Nanobody design review: a Cellulomonas YCII-related domain-containing protein

The target is a YCII-related domain-containing protein from Cellulomonas, or possibly one domain of it: MEHVMFVIDHDEAQAEPTGELLAQHVAWLESVEGVRVFGARLRLPSDATVVRRRGDEVLVTAGPFAETTEWIGGFDVLEVPTSDDAIVIAARHPGAADGCVEVRAAWPFEA

The starting binder is a 113-residue nanobody, numbered sequentially rather than by an antibody scheme: QVQLQESGGGLVQPGGSLRLSCAASGTIDDLTLMGWYRQAPGKERELVASIFGRSGTDYAESVEGRFTISRDNVKNTLYLQMNSLKPEDTAMYYCRDFYRGSWGQGTQVTVSS

The two are predicted to dock like this:
């Protein structure tokens, strides 16, 4: 069953981990190699573009769709048997120690 | 699905230098977490160096001060500069793209007199 982890940042310094924090990120990635399908680190909300369509009109605006004190800094897709397995994996992520990791199960269609 | 190809390995005497390259079929930039691993005969594969962002690097203690990881975002190429090579550095060296989950095929480095 696929689950998405959203790593939630609250400090722009988290965007470029170095030293021990970088080592912790690498160790986590090594620990999930068998179950992580893919993922990515994302640029800051200030680099976001929002696209809306209203009738025939496409509206494009800079910045995030909502201004918040926390934002999605990255995500990982996990293939695990249960949501409890995904929670255990997320709890080990370095981002959980000083922030939070949001785990969302994929909604299977016609399963 | 990034393909990675290592090159630059070879036979070198102790104290010598080599520069390994890892060419990527896709973009590598400051959002790409990349690393070099090595595997000596009969041993487990070990992480040697990693790079992320503009300046984030980390090294195994056994190579710190002797090896330098770097990245060229225009050429989409990862490098490992290996100086002061020792016989214990003899191994197959692999590059890895951590987020996209790709591995290279490896390049052999042999340090012997």
């Amino acid at each position: 069953m696929e689950h998405v982890m959203f790593v939630i940042d609250h400090d722009e310094a988290q965007a470029e981990p170095t030293g021990e924090l970088l080592a912790q990120h690498v160790a986590w990635l090594e620990s999930v190699e068998g179950v992580r399908v893919f993922g990515a680190r994302l640029r800051l909300p200030s680099d976001a573009t929002v696209v809306r369509r209203r009738g025939d009109e496409v509206l494009v605006t800079a910045g995030p769709f909502a201004e918040t004190t926390e934002w999605i800094g990255g995500f990982d897709v996990l293939e695990v048997p249960t949501s409890d397995d995904a929670i255990v994996i997320a709890a080990r992520h370095p981002g959980a120690a000083d922030g939070c990791v949001e785990v969302r199960a994929a909604w299977p269609f016609e399963a | 699905q990034v393909q990675l190809q290592e090159s630059g390995g070879g036979l070198v005497q102790p104290g010598g230098s080599l520069r390994l390259s890892c060419a990527a079929s896709g973009t590598i930039d400051d959002l790409t977490l990349m690393g070099w691993y090595r595997q000596a005969p009969g041993k487990e594969r070990e992480l040697v160096a990693s790079i992320f962002g503009r300046s984030g690097t980390d090294y195994a203690e056994s190579v710190e001060g002797r090896f330098t990881i770097s990245r060229d975002n225009v050429k989409n190429t990862l490098y490992l500069q290996m100086n002061s090579l020792k016989p214990e550095d003899t191994a197959m060296y692999y590059c890895r793209d951590f987020y996209r989950g790709s591995w290279g095929q490896g390049t052999q480095v042999t340090v012997s007199s």

The site centres on a target helix bearing hydrophobic Leu22, Val26 and Leu29, followed by acidic Glu30 and Glu33. Around it lie the target's Glu16 to Gly19 loop, Arg36 in another loop, and Arg41 on a strand. Every structure here, and every rise or fall in binding, is a computational estimate rather than a measurement. Each candidate is made from the best design so far, called the template, and compared with it.

The first candidate is Y99N+G101Y, in CDR3. Binder Tyr99 rests against target Leu29 and Arg41 and makes a backbone hydrogen bond to Arg36, while Gly101 has no lasting contact. Its predicted binding is judged better, and it becomes the template. Asn99 keeps only the backbone bond, but Tyr101 lies against target Leu29, Glu33 and Arg36 and hydrogen-bonds to the Leu29 backbone. The new ring probably covers unused surface, though neither edit is tested alone.

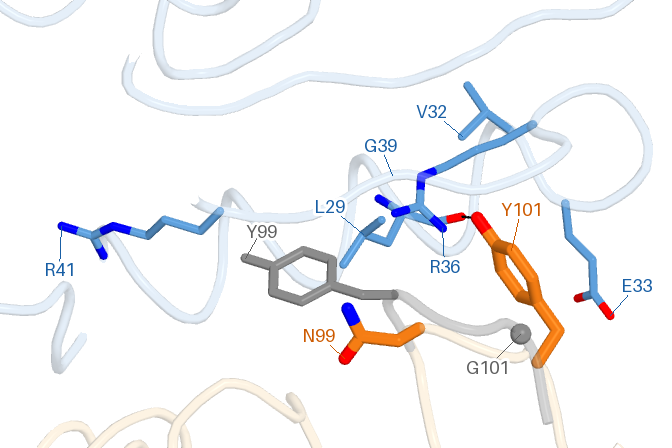
Y99N+G101Y near target Leu29, Glu33 and Arg36, with old side chains gray, new ones orange and target residues blue. In every panel, a dashed line is a polar contact in that particular model; only those that persist from model to model count as bonds in the text.

L33G+R54Y+S55G alters CDR1 Leu33, which sits on target Leu22 and Val26, and CDR2 Arg54 and Ser55, which graze the target's Glu16 loop. Predicted binding goes down sharply. No reliable binding orientation emerges. Removing the leucine's hydrophobic cover from the helix is one plausible cause.

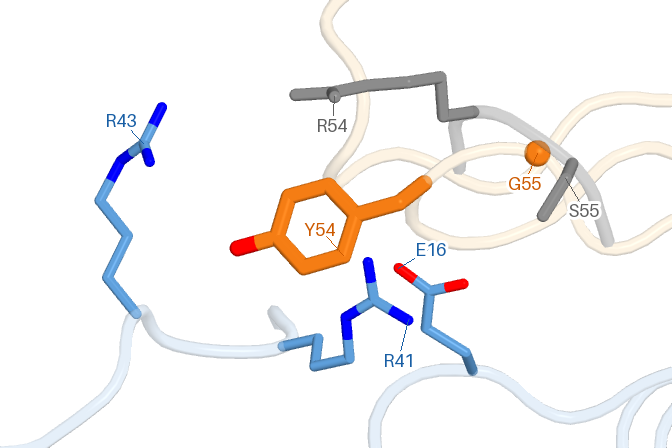
R54Y+S55G with target Glu16, Arg41 and Arg43.

F52W+Y101L replaces CDR2 Phe52, which contacts target Pro17 and Arg41, and the tyrosine bonded to target Leu29. Relative to the template, the modelled interaction is much weaker. Trp52 additionally reaches target Leu22 and His25, while Leu101 meets Arg36 and Val37, leaving Leu29 and Glu33. The larger ring may fail to compensate for the lost tyrosine, or may itself fit poorly.

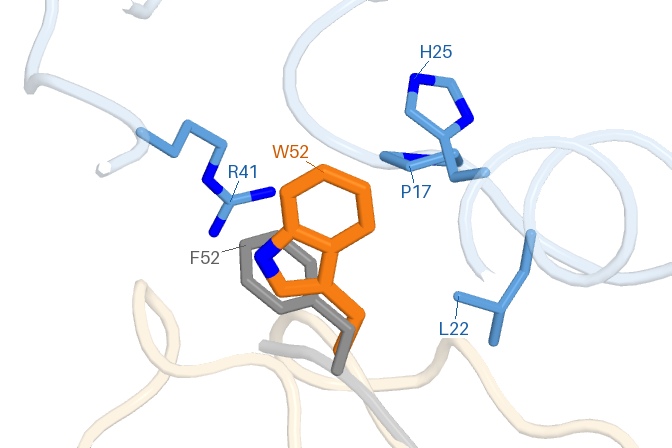
F52W with target Pro17, Leu22, His25 and Arg41.

S50N+F52A+R96S changes CDR2 Ser50, which brushes target Leu22 and Val26, Phe52 on target Pro17 and Arg41, and CDR3 Arg96, salt-bridged to target Glu30 and Glu33. Its computed binding is far worse than the template's. The binder cannot be placed with confidence, perhaps because aromatic packing and charge pairing disappear together.

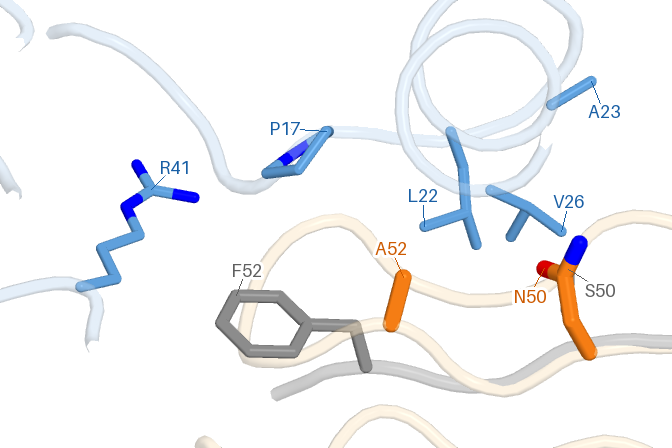
F52A+S50N laid onto the template's pose, with target Pro17, Leu22, Val26 and Arg41.

R54A+R96Y exchanges two binder arginines, the first skimming target Glu16 and the second pairing with Glu30 and Glu33. Binding is expected to fall steeply. The new contacts are uncertain, but losing positive charge beside Glu30 and Glu33 is a likely cost.

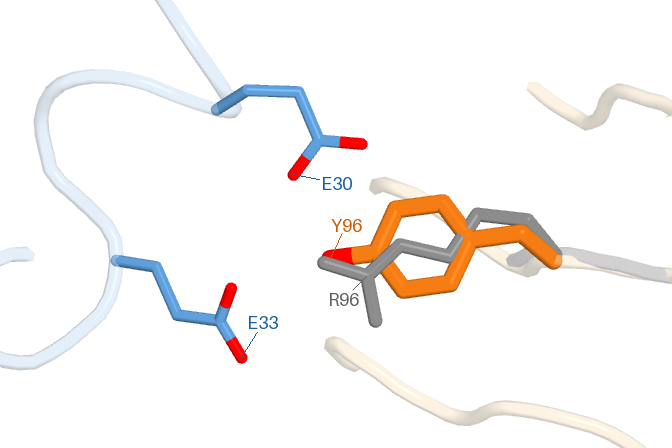
R96Y laid onto the template's pose, with target Glu30 and Glu33.

L31N+N99R+Y101F edits CDR1 Leu31, marginally in contact with target Arg41, plus Asn99 and Tyr101, bonded to target Arg36 and Leu29 respectively. The edits make the predicted interaction much weaker, with no dependable structure. Phenylalanine lacks the hydrogen-bonding hydroxyl, and Arg99 may be repelled by target Arg36, so either could contribute.

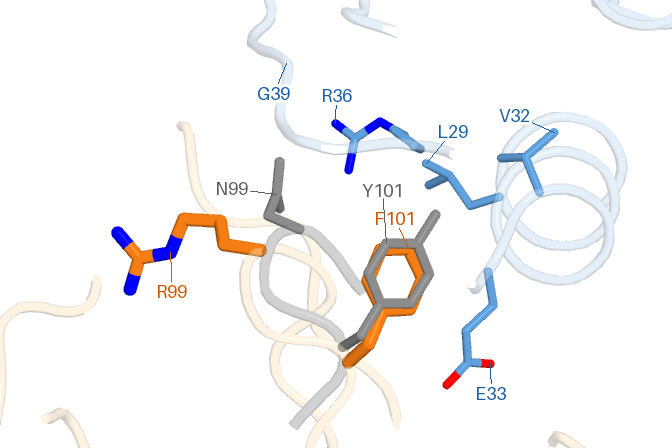
Y101F+N99R with target Leu29, Glu33, Arg36 and Gly39.

L33S+Y101T puts small polar residues in place of Leu33, on target Leu22 and Val26, and Tyr101, on target Leu29, Glu33 and Arg36. Against the template, modelled binding is judged far worse. The complex is unresolved, and both replacements are probably too short to cover the same surface.

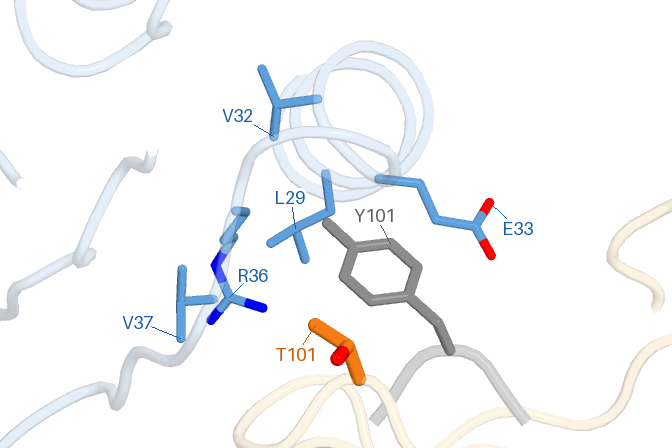
Y101T with target Leu29, Glu33 and Arg36.

L31D changes only the binder leucine at the fringe of target Arg41. Predicted binding goes up, and the edit is carried forward. Asp31 forms a salt bridge with that arginine, and binder Phe52 gains contact with target Leu22. A carboxylate appears to suit this basic spot better than a loosely engaged hydrophobic group.

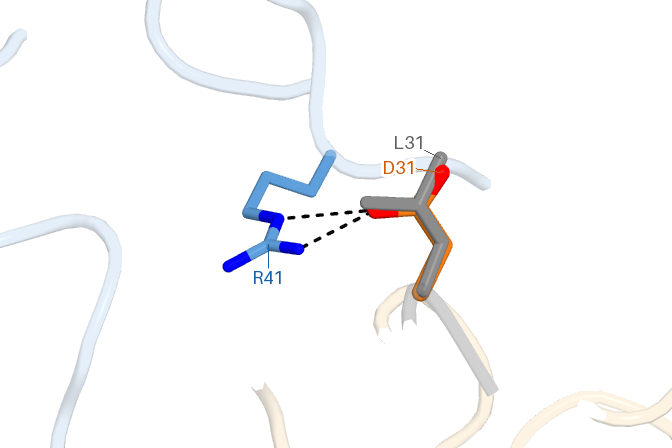
L31D with target Arg41.

L33F+R54P+R96Y alters Leu33 on target Leu22 and Val26, Arg96 at target Glu30 and Glu33, and Arg54, which in this template has a salt bridge and backbone hydrogen bond with target Glu16. The computed interaction becomes much weaker, and its geometry is uncertain. Lost charge pairs, crowding at the helix and proline's restricted backbone are all possible causes.

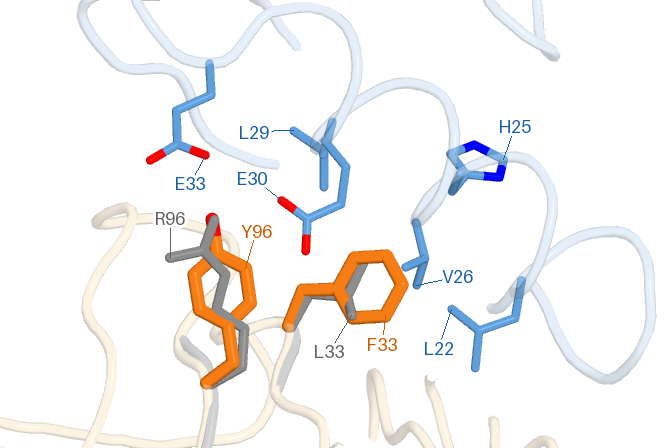
L33F+R96Y laid onto the template's pose, with target Leu22, Val26, Glu30 and Glu33.

S50N+Y101V replaces binder Ser50, at the edge of target Leu22 and Val26, and binder Tyr101, which spans target Leu29, Glu33 and Arg36. Its predicted binding is judged far worse, with no clear docking position. Valine can supply neither the ring nor its hydrogen bond, though Asn50 may share the blame.

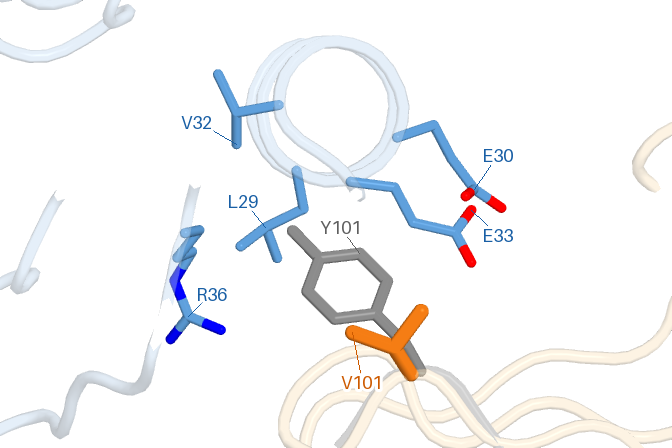
Y101V laid onto the template's pose, with target Leu29, Glu33 and Arg36.

L33T+F52Y+R96H revisits the binder's helix-facing leucine and glutamate-paired arginine, along with Phe52 on target Pro17, Leu22 and Arg41. Modelled binding drops a long way, and no trustworthy arrangement is found. Histidine, shorter and mostly neutral, is probably a poor substitute for arginine, although the other edits may matter as much.

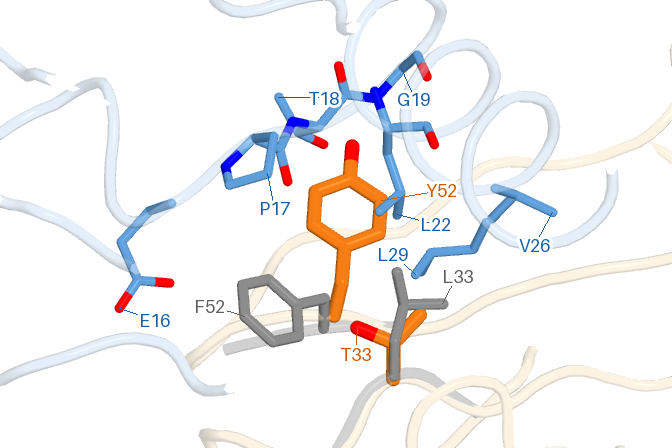
L33T+F52Y laid onto the template's pose, with target Pro17, Leu22, Val26 and Leu29.

R54G+T57H+F98L changes Arg54, paired with target Glu16, CDR2 Thr57, whose backbone bonds to target Thr18 and Gly19, and CDR3 Phe98, against target Val26 and Glu30. The predicted interaction is stronger, and this becomes the template. Gly54 and His57 keep the backbone bonds, and Leu98 stays on Val26. Framework Tyr37 now presses against target Glu30, and binder Asn99 adds hydrogen bonds to target Arg36 and the Gly39 backbone. The salt bridges to Glu16 and Glu30 are lost, as is binder Leu33's contact with target Leu22. A smaller residue at 98 may let its neighbours settle closer, but no single edit can be credited.

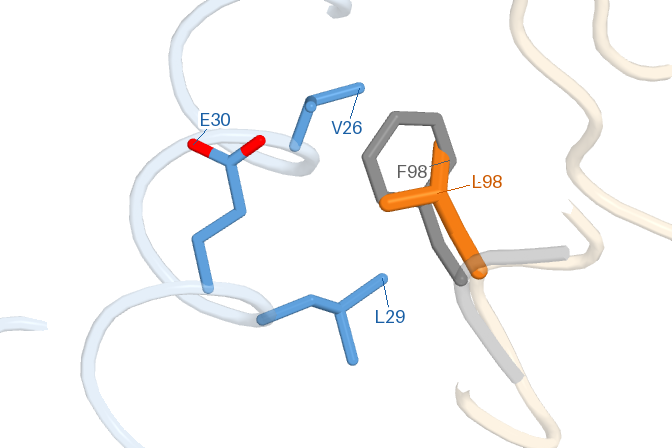
F98L with target Val26, Leu29 and Glu30.

L33F+L98S replaces two binder leucines that meet target Val26, the first also touching Leu29. Computed binding is far worse than the template's, and the new contacts cannot be assigned. A bulkier ring and a small polar group may both disturb the hydrophobic fit to the helix.

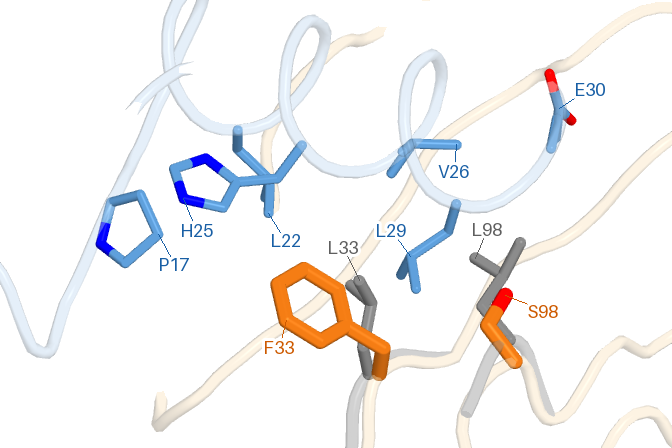
L33F+L98S laid onto the template's pose, with target Leu22, Val26 and Leu29.

G54E+N99Y+Y101G edits Gly54, backbone-bonded to target Glu16, and restores the starting residues in place of Asn99 and Tyr101, which between them bond to target Leu29, Arg36 and Gly39. Predicted binding falls sharply. Glu54 only grazes Glu16, Tyr99 touches Leu29 but retains just the backbone bond to Arg36, and Gly101 makes no stable contact. The lost CDR3 contacts probably matter, and the two glutamates may repel each other.

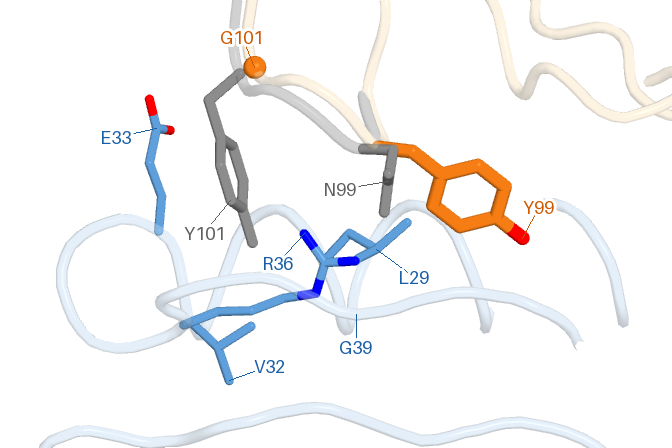
N99Y+Y101G with target Leu29, Glu33, Arg36 and Gly39.

G56Q+Y101R alters CDR2 Gly56, lightly touching target Pro17, Thr18 and Leu22, and Tyr101 on target Leu29, Glu33 and Arg36. The modelled interaction is much weaker, with no convincing complex. Arginine would bring like charge near target Arg36, and glutamine may lack room beside the loop.

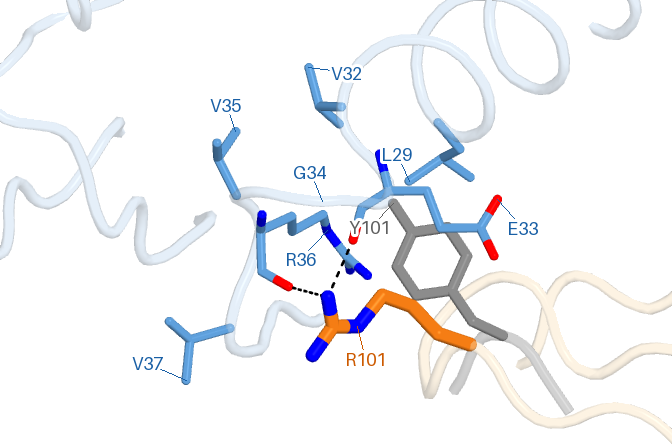
Y101R with target Leu29, Glu33 and Arg36.

S50M+L98F enlarges binder Ser50, close to target Leu22 and Val26, and binder Leu98, on Val26. Its predicted binding is judged far worse. Met50 contacts target Leu22, Ala23 and Val26, while Phe98 and Arg96 regain target Glu30. However, framework Tyr37 and Leu47 lose their packing on the helix, and His57 loses its bond to target Thr18. The added bulk may displace these neighbours, though the contacts do not fully explain so large a drop.

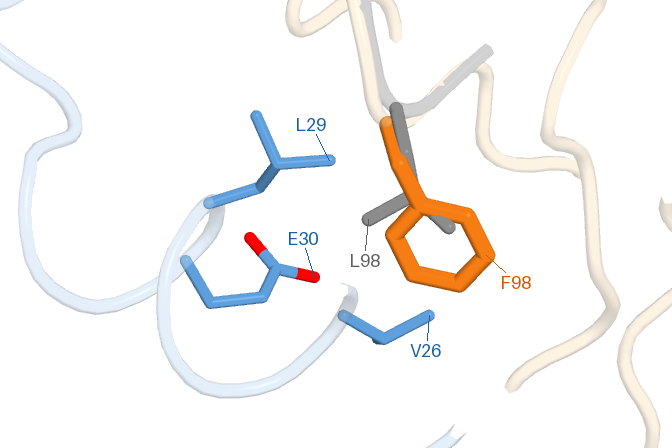
L98F with target Val26, Leu29 and Glu30.

The best design overall carries L31D+R54G+T57H+F98L+Y99N+G101Y. It is predicted to bind far better than the start, with moderate confidence in the modelled interface. Its sequence is: QVQLQESGGGLVQPGGSLRLSCAASGTIDDDTLMGWYRQAPGKERELVASIFGGSGHDYAESVEGRFTISRDNVKNTLYLQMNSLKPEDTAMYYCRDLNRYSWGQGTQVTVSS

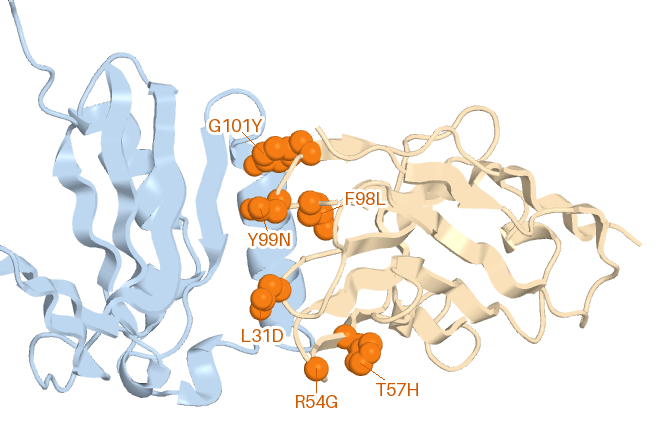
The final complex, with the target pale blue, the binder pale orange and the side chains that differ from the start as orange spheres.

The predictions favor a binder with medium-sized hydrophobic side chains on the target helix and complementary charges around it. Binder Leu33, Leu47 and Leu98 cover target Val26, and Phe52 lies among target Pro17, Leu22 and Arg41. An acid at binder position 31 pairs with target Arg41, the only gain traced to a single edit, while Arg96 pairs with target Glu33 and Tyr37 bonds to target Glu30. In CDR3, the models prefer asparagine at 99 for hydrogen bonds and tyrosine at 101 for its ring and hydroxyl. Binder positions 54 and 57 hold the target's Glu16 loop through their backbones, so charge at 54 seems dispensable. The predictions argue against replacing binder Leu33, Phe52, Arg96 or Tyr101, or enlarging Ser50, although each of those warnings rests on candidates with several edits.